The target is mRNA interferase RelE/StbE from Bacillota, or possibly one domain of it.

Target sequence: MDKVYNVYWSQTALDELAGILAYPPEVKERIYLESFKRLSYTPTLTAKRIRFGKLEGYWARLGLYQVILVFEVDEDKSVIWIDGIKHKRENVYWKK

Starting nanobody, numbered sequentially along the chain: EVQLVESGGGLVQPGGSLRLSCAASGRRLGIYRMGWFRQAPGQEREFVALILLVFGKTDYSDSAKGRFTISRDNAKNTVYLQMNSLKPEDTGVYFCAAALRYDSDWDYWGQGTQVTVSS

Modelled complex:
């Protein structure tokens, strides 16, 4: 029996989704809704574990429309928290 | 756990206005939607208005349309119900409610705040 995870968004992640100015509200809604299906089964199979920095210990996985979902997994409770979201292209254009 | 605290109820004359507030608190408050319900003595609780917090979509009962406006504070999990042109039939206890996920029913409820519209 495949393990099923209960997926939740943190307020921080919801604020980041709302802040993706390039996307209209209906695209943001599709990203949000699809994330529940995407992460409910085998959430880390195609994800990259973040090994250092502020996000150490989190997982990163591609979502719809070139977003990167940043999440953590509580294996004991079978719970996933989406704690961040970035547009893949915006990481290239952020001021450094 | 999410806790919801309503405020802003009171006594007002017909034709007057009130603004209700509902503040959500708790760990990792990713709330999908919040809403307002009301209940008059001896009646069932009825829907008044809702808002999808991330997406800004709103919906209203027929009795609320044109008179009430639900809104949110962009910086926090707080919603408001601006009630204008109040009528005696608007009298009741107003409850805030929240759902954490799109596929949830209303998971969390506040204690309610009394609104009385009377001369």
């Amino acid at each position: 029996m495949d393990k099923v995870y209960n997926v939740y968004w943190s307020q921080t992640a919801l604020d980041e989704l709302a802040g993706i100015l390039a996307y209209p509200p209906e695209v943001k809604e599709r990203i949000y809704l699809e994330s529940f299906k995407r992460l409910s089964y085998t959430p880390t199979l195609t994800a990259k574990r973040i090994r250092f920095g502020k996000l150490e210990g989190y997982w990163a996985r591609l979502g719809l429309y070139q977003v990167i979902l940043v999440f953590e997994v509580d294996e004991d409770k079978s719970v996933i928290w989406i704690d961040g979201i970035k547009h893949k292209r915006e990481n290239v254009y952020w001021k450094k | 756990e999410v806790q919801l605290v309503e405020s802003g109820g009171g006594l007002v004359q017909p034709g007057g206005s009130l603004r209700l507030s509902c503040a959500a608190s708790g760990r990792r408050l990713g709330i999908y939607r919040m809403g307002w319900f009301r209940q008059a003595p001896g009646q069932e609780r009825e829907f008044v208005a809702l808002i999808l917090l991330v997406f800004g979509k709103t919906d209203y009962s027929d009795s609320a349309k044109g008179r009430f406006t639900i809104s949110r504070d962009n910086a926090k999990n707080t919603v408001y119900l601006q009630m204008n042109s109040l009528k005696p039939e608007d009298t009741g206890v107003y409850f805030c409610a929240a759902a954490l996920r799109y596929d949830s029913d209303w998971d969390y409820w506040g204690q309610g705040t009394q609104v009385t519209v009377s001369s």

All structures and binding effects here come from computation, and none has been measured.

## Mutant 1

In the binder's CDR1, Arg28 forms a salt bridge with target Glu72 and rests on Trp81, while Gly30 grazes target Trp9, Ser10, Gln11 and Leu14. What is the expected effect of Arg28→Tyr + Gly30→Trp on binding?

Prediction: It is expected to diminish binding greatly. No reliable bound arrangement emerges. Tryptophan may be too bulky for a spot where glycine lies so near the target, though neither mutation is tested alone.

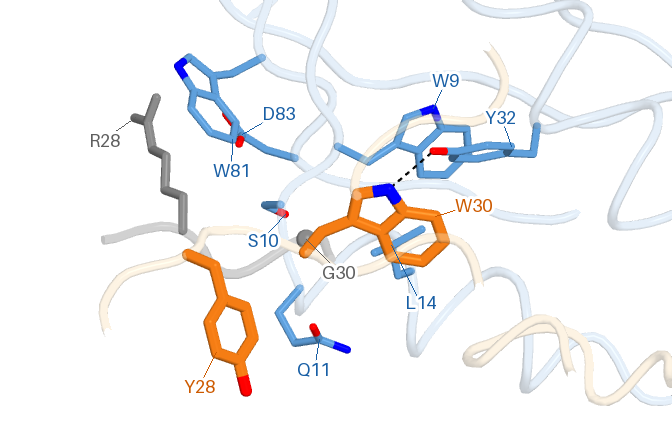
Arg28→Tyr + Gly30→Trp near target Trp9, Gln11 and Trp81, with old side chains gray, new ones orange and target residues blue. Here and below, any dashes link polar atoms that lie close in one sampled model; the text goes by what most predictions agree on, which may be fewer bonds.

## Mutant 2

Binder Arg28 pairs with target Glu72, and Phe55 in CDR2 lies against target Lys28, Glu29 and Tyr32. True or false: Arg28→Pro + Phe55→Leu binds less tightly than the current lead, still the starting design.

Prediction: True, it binds less tightly, and its placement is uncertain. Proline offers no polar side chain and restricts the backbone, so it may be the costlier change.

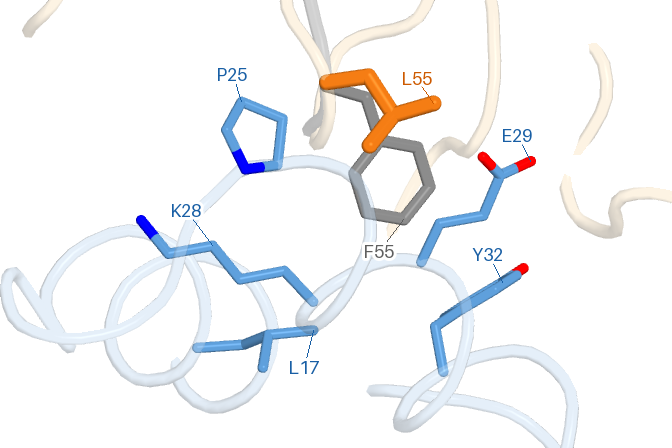
Phe55→Leu beside target Lys28, Glu29 and Tyr32.

## Mutant 3

In the binder's CDR3, Leu100 brushes target Tyr32, and Tyr102 covers target Tyr32, Leu33 and Phe36. If Leu100→Ala + Tyr102→Leu were made, would binding suffer?

Prediction: Yes, binding would suffer. The complex cannot be modelled dependably. Both side chains shrink, and this hydrophobic stretch of target helix probably prefers a flat ring to leucine.

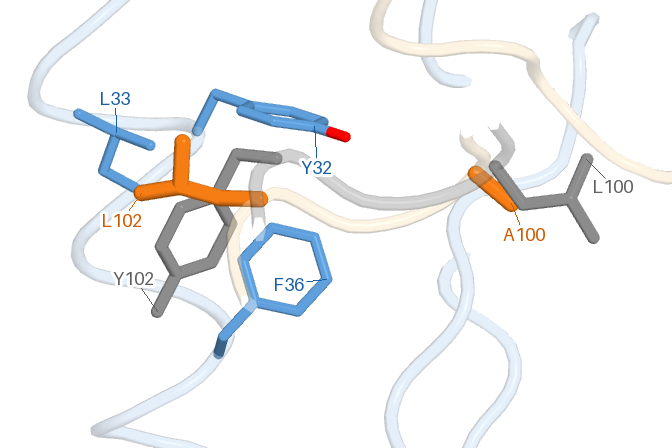
Leu100→Ala + Tyr102→Leu with target Tyr32, Leu33 and Phe36.

## Mutant 4

Binder Leu53 in CDR2 has no lasting target contact, and Leu100 only skims target Tyr32. Does Leu53→Trp + Leu100→Ile tend to improve or spoil binding?

Prediction: It tends to improve it, and this mutant becomes the current lead. Trp53 lightly touches target Gln11, and Ile100 grazes target Tyr8 and Tyr32. Binder Ile31 gains a backbone hydrogen bond to target Gln11. The new side chains touch so little that the benefit may come from better seating of the loops.

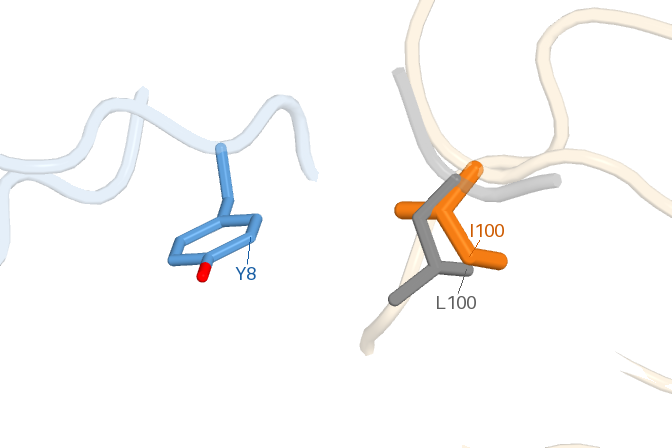
Leu100→Ile next to target Tyr8.

## Mutant 5

Binder Arg28 now forms salt bridges with target Glu72 and Asp83. Binder Arg28 and Gly30 make backbone-to-backbone hydrogen bonds with target Gln11 and Trp9, respectively, and Phe55 meets target Leu17, Lys28, Glu29 and Tyr32. What should Arg28→Ile + Gly30→Ser + Phe55→Ile do to binding?

Prediction: It should weaken binding sharply. No trustworthy complex forms. A charge and a ring are removed together, and even serine may disturb the backbone pairing at position 30.

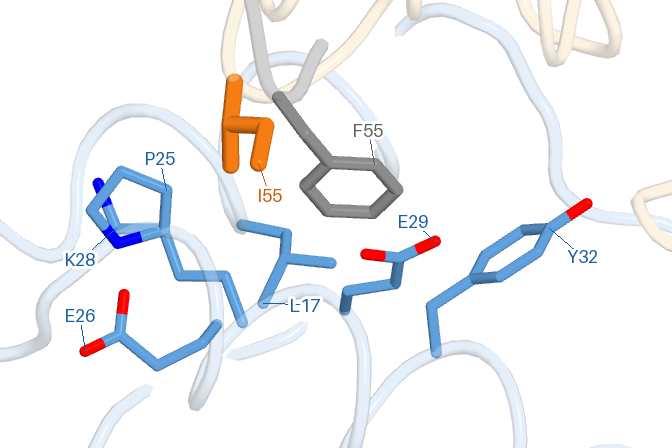
Phe55→Ile, overlaid on the earlier design's pose, near target Leu17, Lys28, Glu29 and Tyr32.

## Mutant 6

Binder Leu29 in CDR1 leans on target Trp81, while Trp106 in CDR3 makes no consistent contact. True or false: Leu29→Met + Trp106→Tyr binds less tightly than the current lead.

Prediction: False; it binds more tightly, and both mutations are carried forward. Met29 still touches target Trp81, and Tyr106 stays off the interface. Flexible methionine may fit the ring better, but the contacts do not explain the gain.

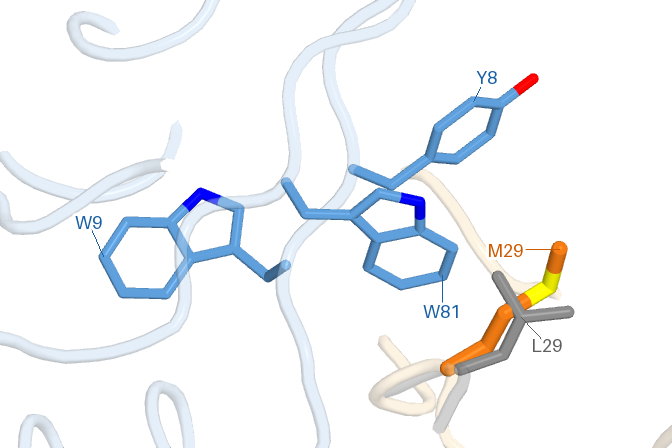
Leu29→Met among target Tyr8, Trp9 and Trp81.

## Mutant 7

Binder Arg28 engages target Gln11, Glu72, Trp81 and Asp83. Binder Tyr102 covers target Tyr32, Leu33 and Phe36, with a backbone hydrogen bond to that Tyr32. Would Arg28→Tyr + Tyr102→Phe make binding suffer?

Prediction: No, it would hold about steady, and the lead is unchanged. Tyr28 keeps the Gln11 backbone bond, lies against target Ser10 and Trp81, and hydrogen-bonds to both acids, apparently standing in for the salt bridges. Phe102 retains the old contacts, suggesting the hydroxyl is dispensable, and binder Ile100 settles against target Tyr8. Tolerance of Tyr28 here casts suspicion on Trp30 in mutant 1.

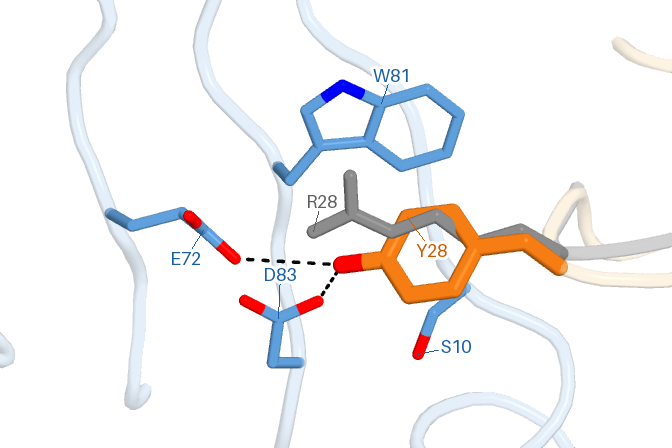
Arg28→Tyr with target Ser10, Glu72, Trp81 and Asp83.

## Mutant 8

Binder Phe55 and Tyr102 both contact target Tyr32, the first also reaching Leu17, Lys28 and Glu29, the second Leu33 and Phe36. Does Phe55→Ile + Tyr102→Gln help or harm binding?

Prediction: It tends to harm it. Ile55 touches only target Pro25, and Gln102 only target Leu33. Binder Arg101 also leaves target Tyr8. New contacts elsewhere, including a hydrogen bond from binder Trp53 to target Asp15, apparently cannot replace both rings.

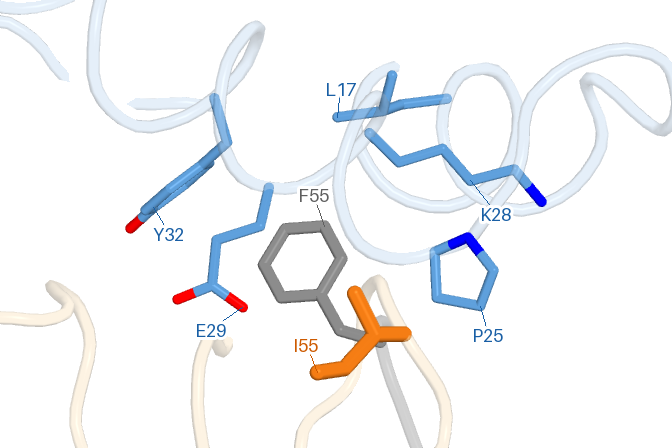
Phe55→Ile near target Pro25, Glu29 and Tyr32.

## Mutant 9

Binder Gly30 pairs with the backbone of target Trp9, and its neighbor Ile31 just reaches target Leu14. What effect is expected from Gly30→Gln + Ile31→Pro?

Prediction: Binding is expected to fall steeply, with no credible placement on the target. An added side chain followed by a rigid proline could distort CDR1 where it meets the target's strand.

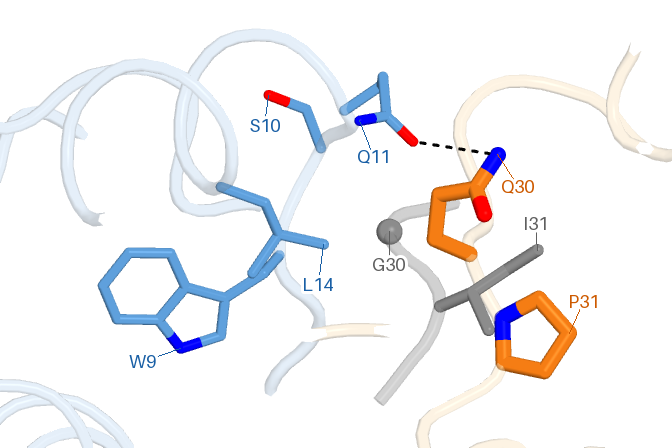
Gly30→Gln + Ile31→Pro along target Trp9, Ser10, Gln11 and Leu14.

## Mutant 10

Binder Arg27 in CDR1 brushes target Gln11, and Phe55 sits against target Leu17, Lys28, Glu29 and Tyr32. True or false: Arg27→Thr + Phe55→Leu binds less tightly than the current lead.

Prediction: False; binding is roughly equal, and the lead stays. Thr27 has no lasting contact, while Leu55 touches target Pro25 and Glu29. Binder Trp53 gains a hydrogen bond to target Asp15, and binder Val54 trades target Ala18 for Lys28. CDR2 seems able to adjust around leucine, which points toward Pro28 as the problem in mutant 2.

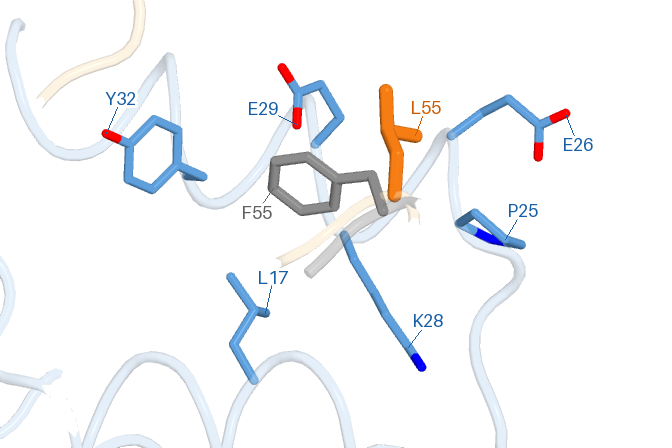
Phe55→Leu beside target Pro25, Lys28 and Glu29.

## Mutant 11

Binder Tyr32 in CDR1 hydrogen-bonds to target Glu29 and rests on the target's own Tyr32. Binder Arg101 bonds to the backbone of target Val7 and touches Tyr8 and Phe36, while binder Tyr102 covers target Tyr32, Leu33 and Phe36. Would binding suffer with Tyr32→Asp + Arg101→Tyr + Tyr102→Trp?

Prediction: Yes, severely. No dependable complex appears. Aspartate may be repelled by target Glu29, and the bulkier rings may crowd CDR3, but these effects cannot be separated.

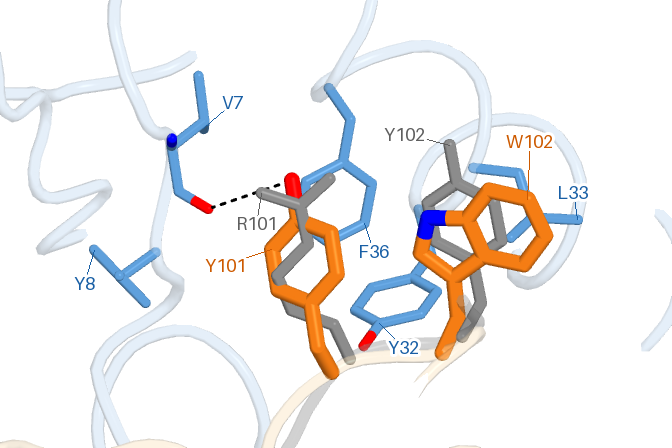
Arg101→Tyr + Tyr102→Trp near target Val7, Tyr8, Leu33 and Phe36.

## Mutant 12

Binder Arg28 pairs with target Glu72 and Asp83, Gly30 bonds to target Trp9, and Ile100 grazes target Tyr8 and Tyr32. Is Arg28→Asp + Gly30→Lys + Ile100→Leu likely to improve or spoil binding?

Prediction: It is likely to spoil it badly, leaving the binder's position unresolved. Aspartate would face two like charges, and lysine may not fit in glycine's place.

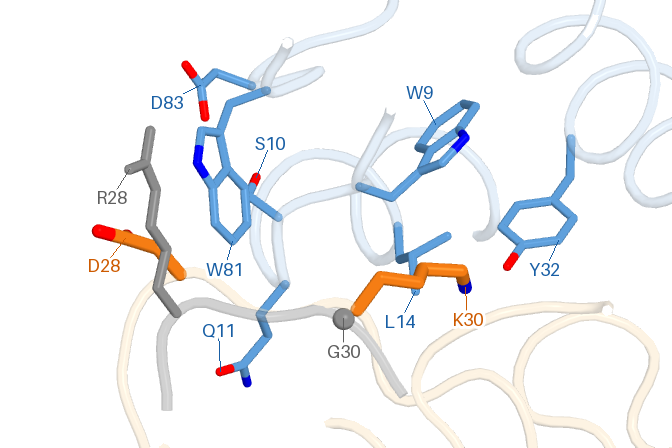
Arg28→Asp + Gly30→Lys, overlaid on the earlier design's pose, near target Trp9, Trp81 and Asp83.

## Mutant 13

Binder Arg28 holds target Glu72 and Asp83, while binder Tyr32 and Phe55 both contact target Glu29 and Tyr32. How is Arg28→Leu + Tyr32→Ser + Phe55→Tyr expected to affect binding?

Prediction: It is expected to reduce binding drastically. No convincing bound structure results. Leucine cannot bond to the acids, and serine offers little hydrophobic surface; either loss could matter, as could the added hydroxyl at position 55.

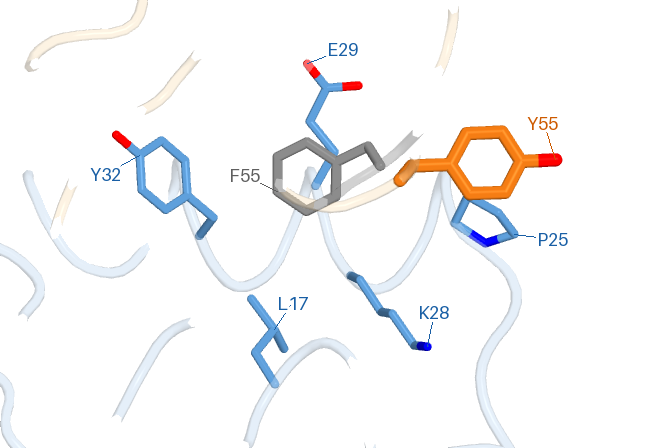
Phe55→Tyr, overlaid on the earlier design's pose, with target Lys28, Glu29 and Tyr32.

## Mutant 14

Binder Val54 in CDR2 nestles against target Leu14 and Ala18, and Tyr102 spans target Tyr32, Leu33 and Phe36. True or false: Val54→Ile + Tyr102→Leu binds less tightly than the current lead.

Prediction: True, much less tightly. Ile54 reaches target Leu14, Leu17, Lys28 and Tyr32, but binder Phe55 exchanges target Leu17 and Tyr32 for Pro25. Leu102 keeps only target Leu33. The lost ring probably hurts, and the larger Ile54 may displace its neighbor.

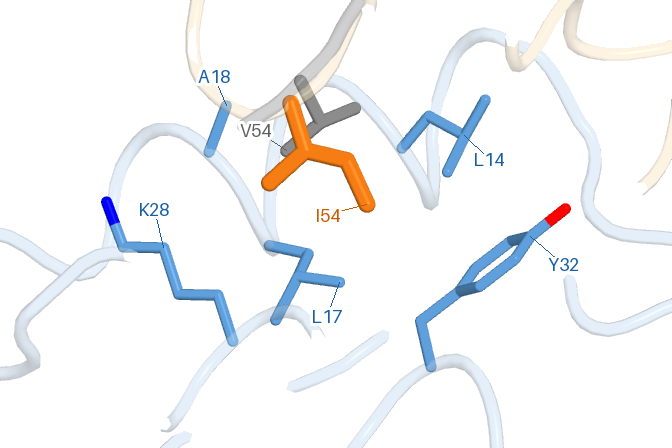
Val54→Ile among target Leu14, Leu17, Lys28 and Tyr32.

## Mutant 15

Binder Ile31 skims target Leu14, binder Tyr32 contacts target Glu29 and Tyr32, and Asp105 in CDR3 has no steady partner. If Ile31→Thr + Tyr32→Ile + Asp105→Pro were made, would binding suffer?

Prediction: No, binding would actually improve, making this the current lead. Ile32 gives up the Glu29 hydrogen bond but touches both target Leu14 and Tyr32. Thr31 grazes target Gln11 and Leu14, and Pro105 stays clear. Binder Met29 gains target Tyr8, and Trp53 gains Leu14 and Asp15, while binder Phe55 loses target Leu17 and Tyr102 loses Phe36. Closer hydrophobic packing around Leu14 is a plausible cause, though no single mutation can be credited.

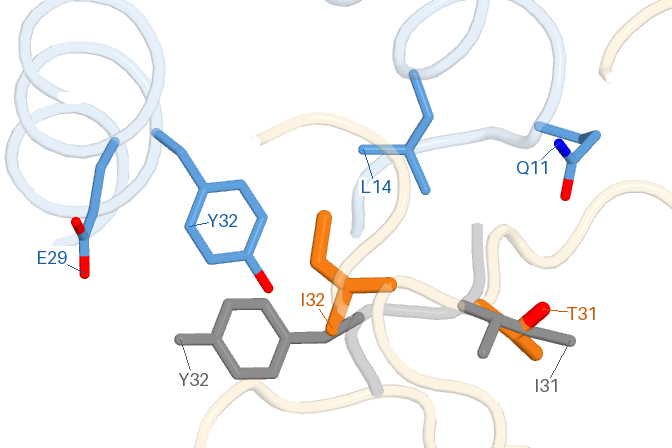
Ile31→Thr + Tyr32→Ile with target Gln11, Leu14, Glu29 and Tyr32.

## Mutant 16

Binder Ile32 links target Leu14 and Tyr32, and Phe55 lies on target Lys28, Glu29 and Tyr32. Does Ile32→Gln + Phe55→Asn tend to strengthen or weaken binding?

Prediction: It tends to weaken it. Gln32 retains only target Tyr32, and Asn55 touches only target Pro25. Binder Trp53 hydrogen-bonds to target Asp15 but loses its packing against Leu14, Asp15 and Ala18. Polar amides seem poorly suited to this surface.

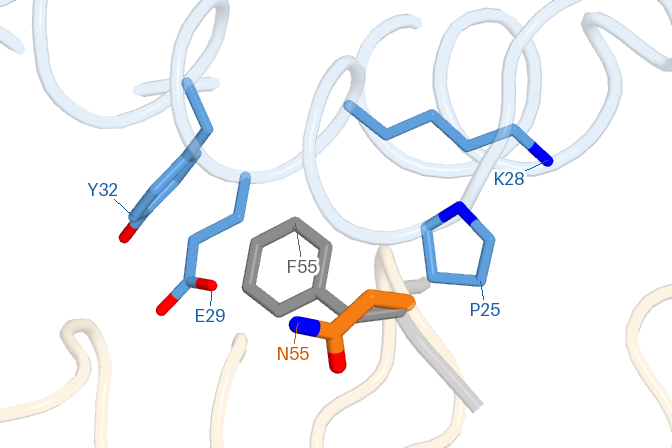
Phe55→Asn near target Pro25, Glu29 and Tyr32.

## Mutant 17

Binder Ile32 touches target Leu14 and Tyr32, and Arg101 bonds to the backbone of target Val7 and meets Phe36. Binder Tyr102 now hydrogen-bonds to target Glu29 and covers Glu29, Tyr32 and Leu33. What is the expected effect of Ile32→Val + Arg101→Leu + Tyr102→His?

Prediction: Little or no effect is expected, so the lead stands. Val32 keeps both partners, Leu101 keeps target Phe36, and His102 keeps target Tyr32 and Leu33. The hydrogen bonds to Val7 and Glu29 disappear, suggesting that packing matters more here.

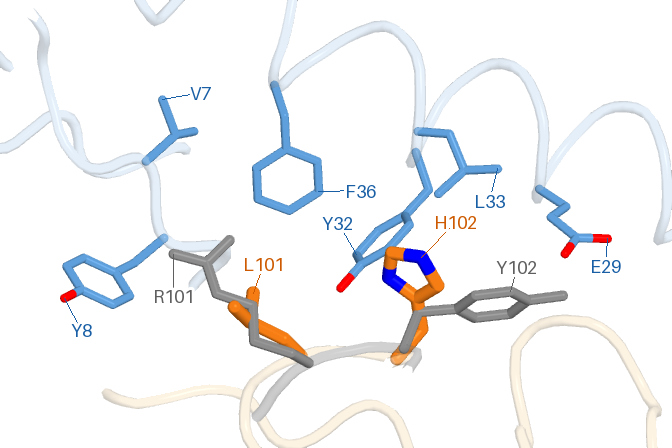
Arg101→Leu + Tyr102→His with target Val7, Glu29, Tyr32, Leu33 and Phe36.

## What the predictions favor

The best design is mutant 15, carrying Leu29→Met + Ile31→Thr + Tyr32→Ile + Leu53→Trp + Leu100→Ile + Asp105→Pro + Trp106→Tyr. It is predicted to bind far better than the start, with moderate confidence in its interface.

Final sequence: EVQLVESGGGLVQPGGSLRLSCAASGRRMGTIRMGWFRQAPGQEREFVALILWVFGKTDYSDSAKGRFTISRDNAKNTVYLQMNSLKPEDTGVYFCAAAIRYDSPYDYWGQGTQVTVSS

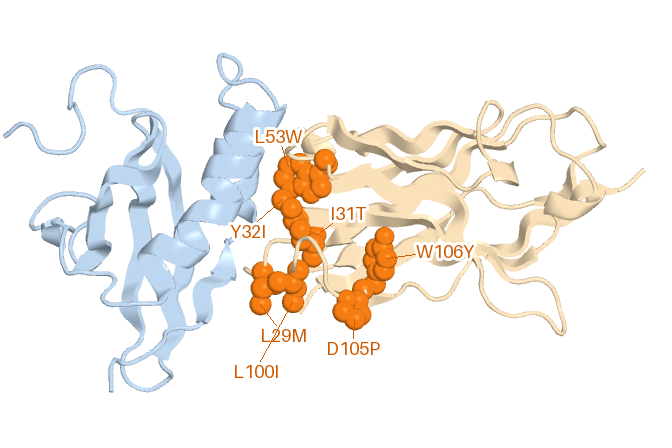
The final complex, with the target pale blue, the binder pale orange and side chains that differ from the start as orange spheres.

Along the target's strands, the predictions favor a binder residue at 28 that can bond to target Glu72 and Asp83, such as arginine or tyrosine. They also favor Met29 against target Tyr8 and Trp81, and Gly30 pairing with the backbone of target Trp9.

On the helices, they favor hydrophobic side chains: binder isoleucine or valine at 32 between target Leu14 and Tyr32, Trp53 and Val54 near target Leu14 and Ala18, and phenylalanine or possibly leucine at 55. Position 102 suits a single ring, whether tyrosine, phenylalanine or histidine, over target Tyr32 and Leu33. Binder position 101 accepts arginine or leucine against target Phe36. Binder Ile100 touches target Tyr8, and binder Lys57 retains its salt bridge to target Glu29, though it is never varied.

The predictions disfavor replacing binder Gly30, acidic or purely nonpolar residues at 28, aspartate, serine or glutamine at 32, isoleucine, asparagine or tyrosine at 55, and leucine, glutamine or tryptophan at 102. Because every mutant combines mutations, each of these preferences remains an inference.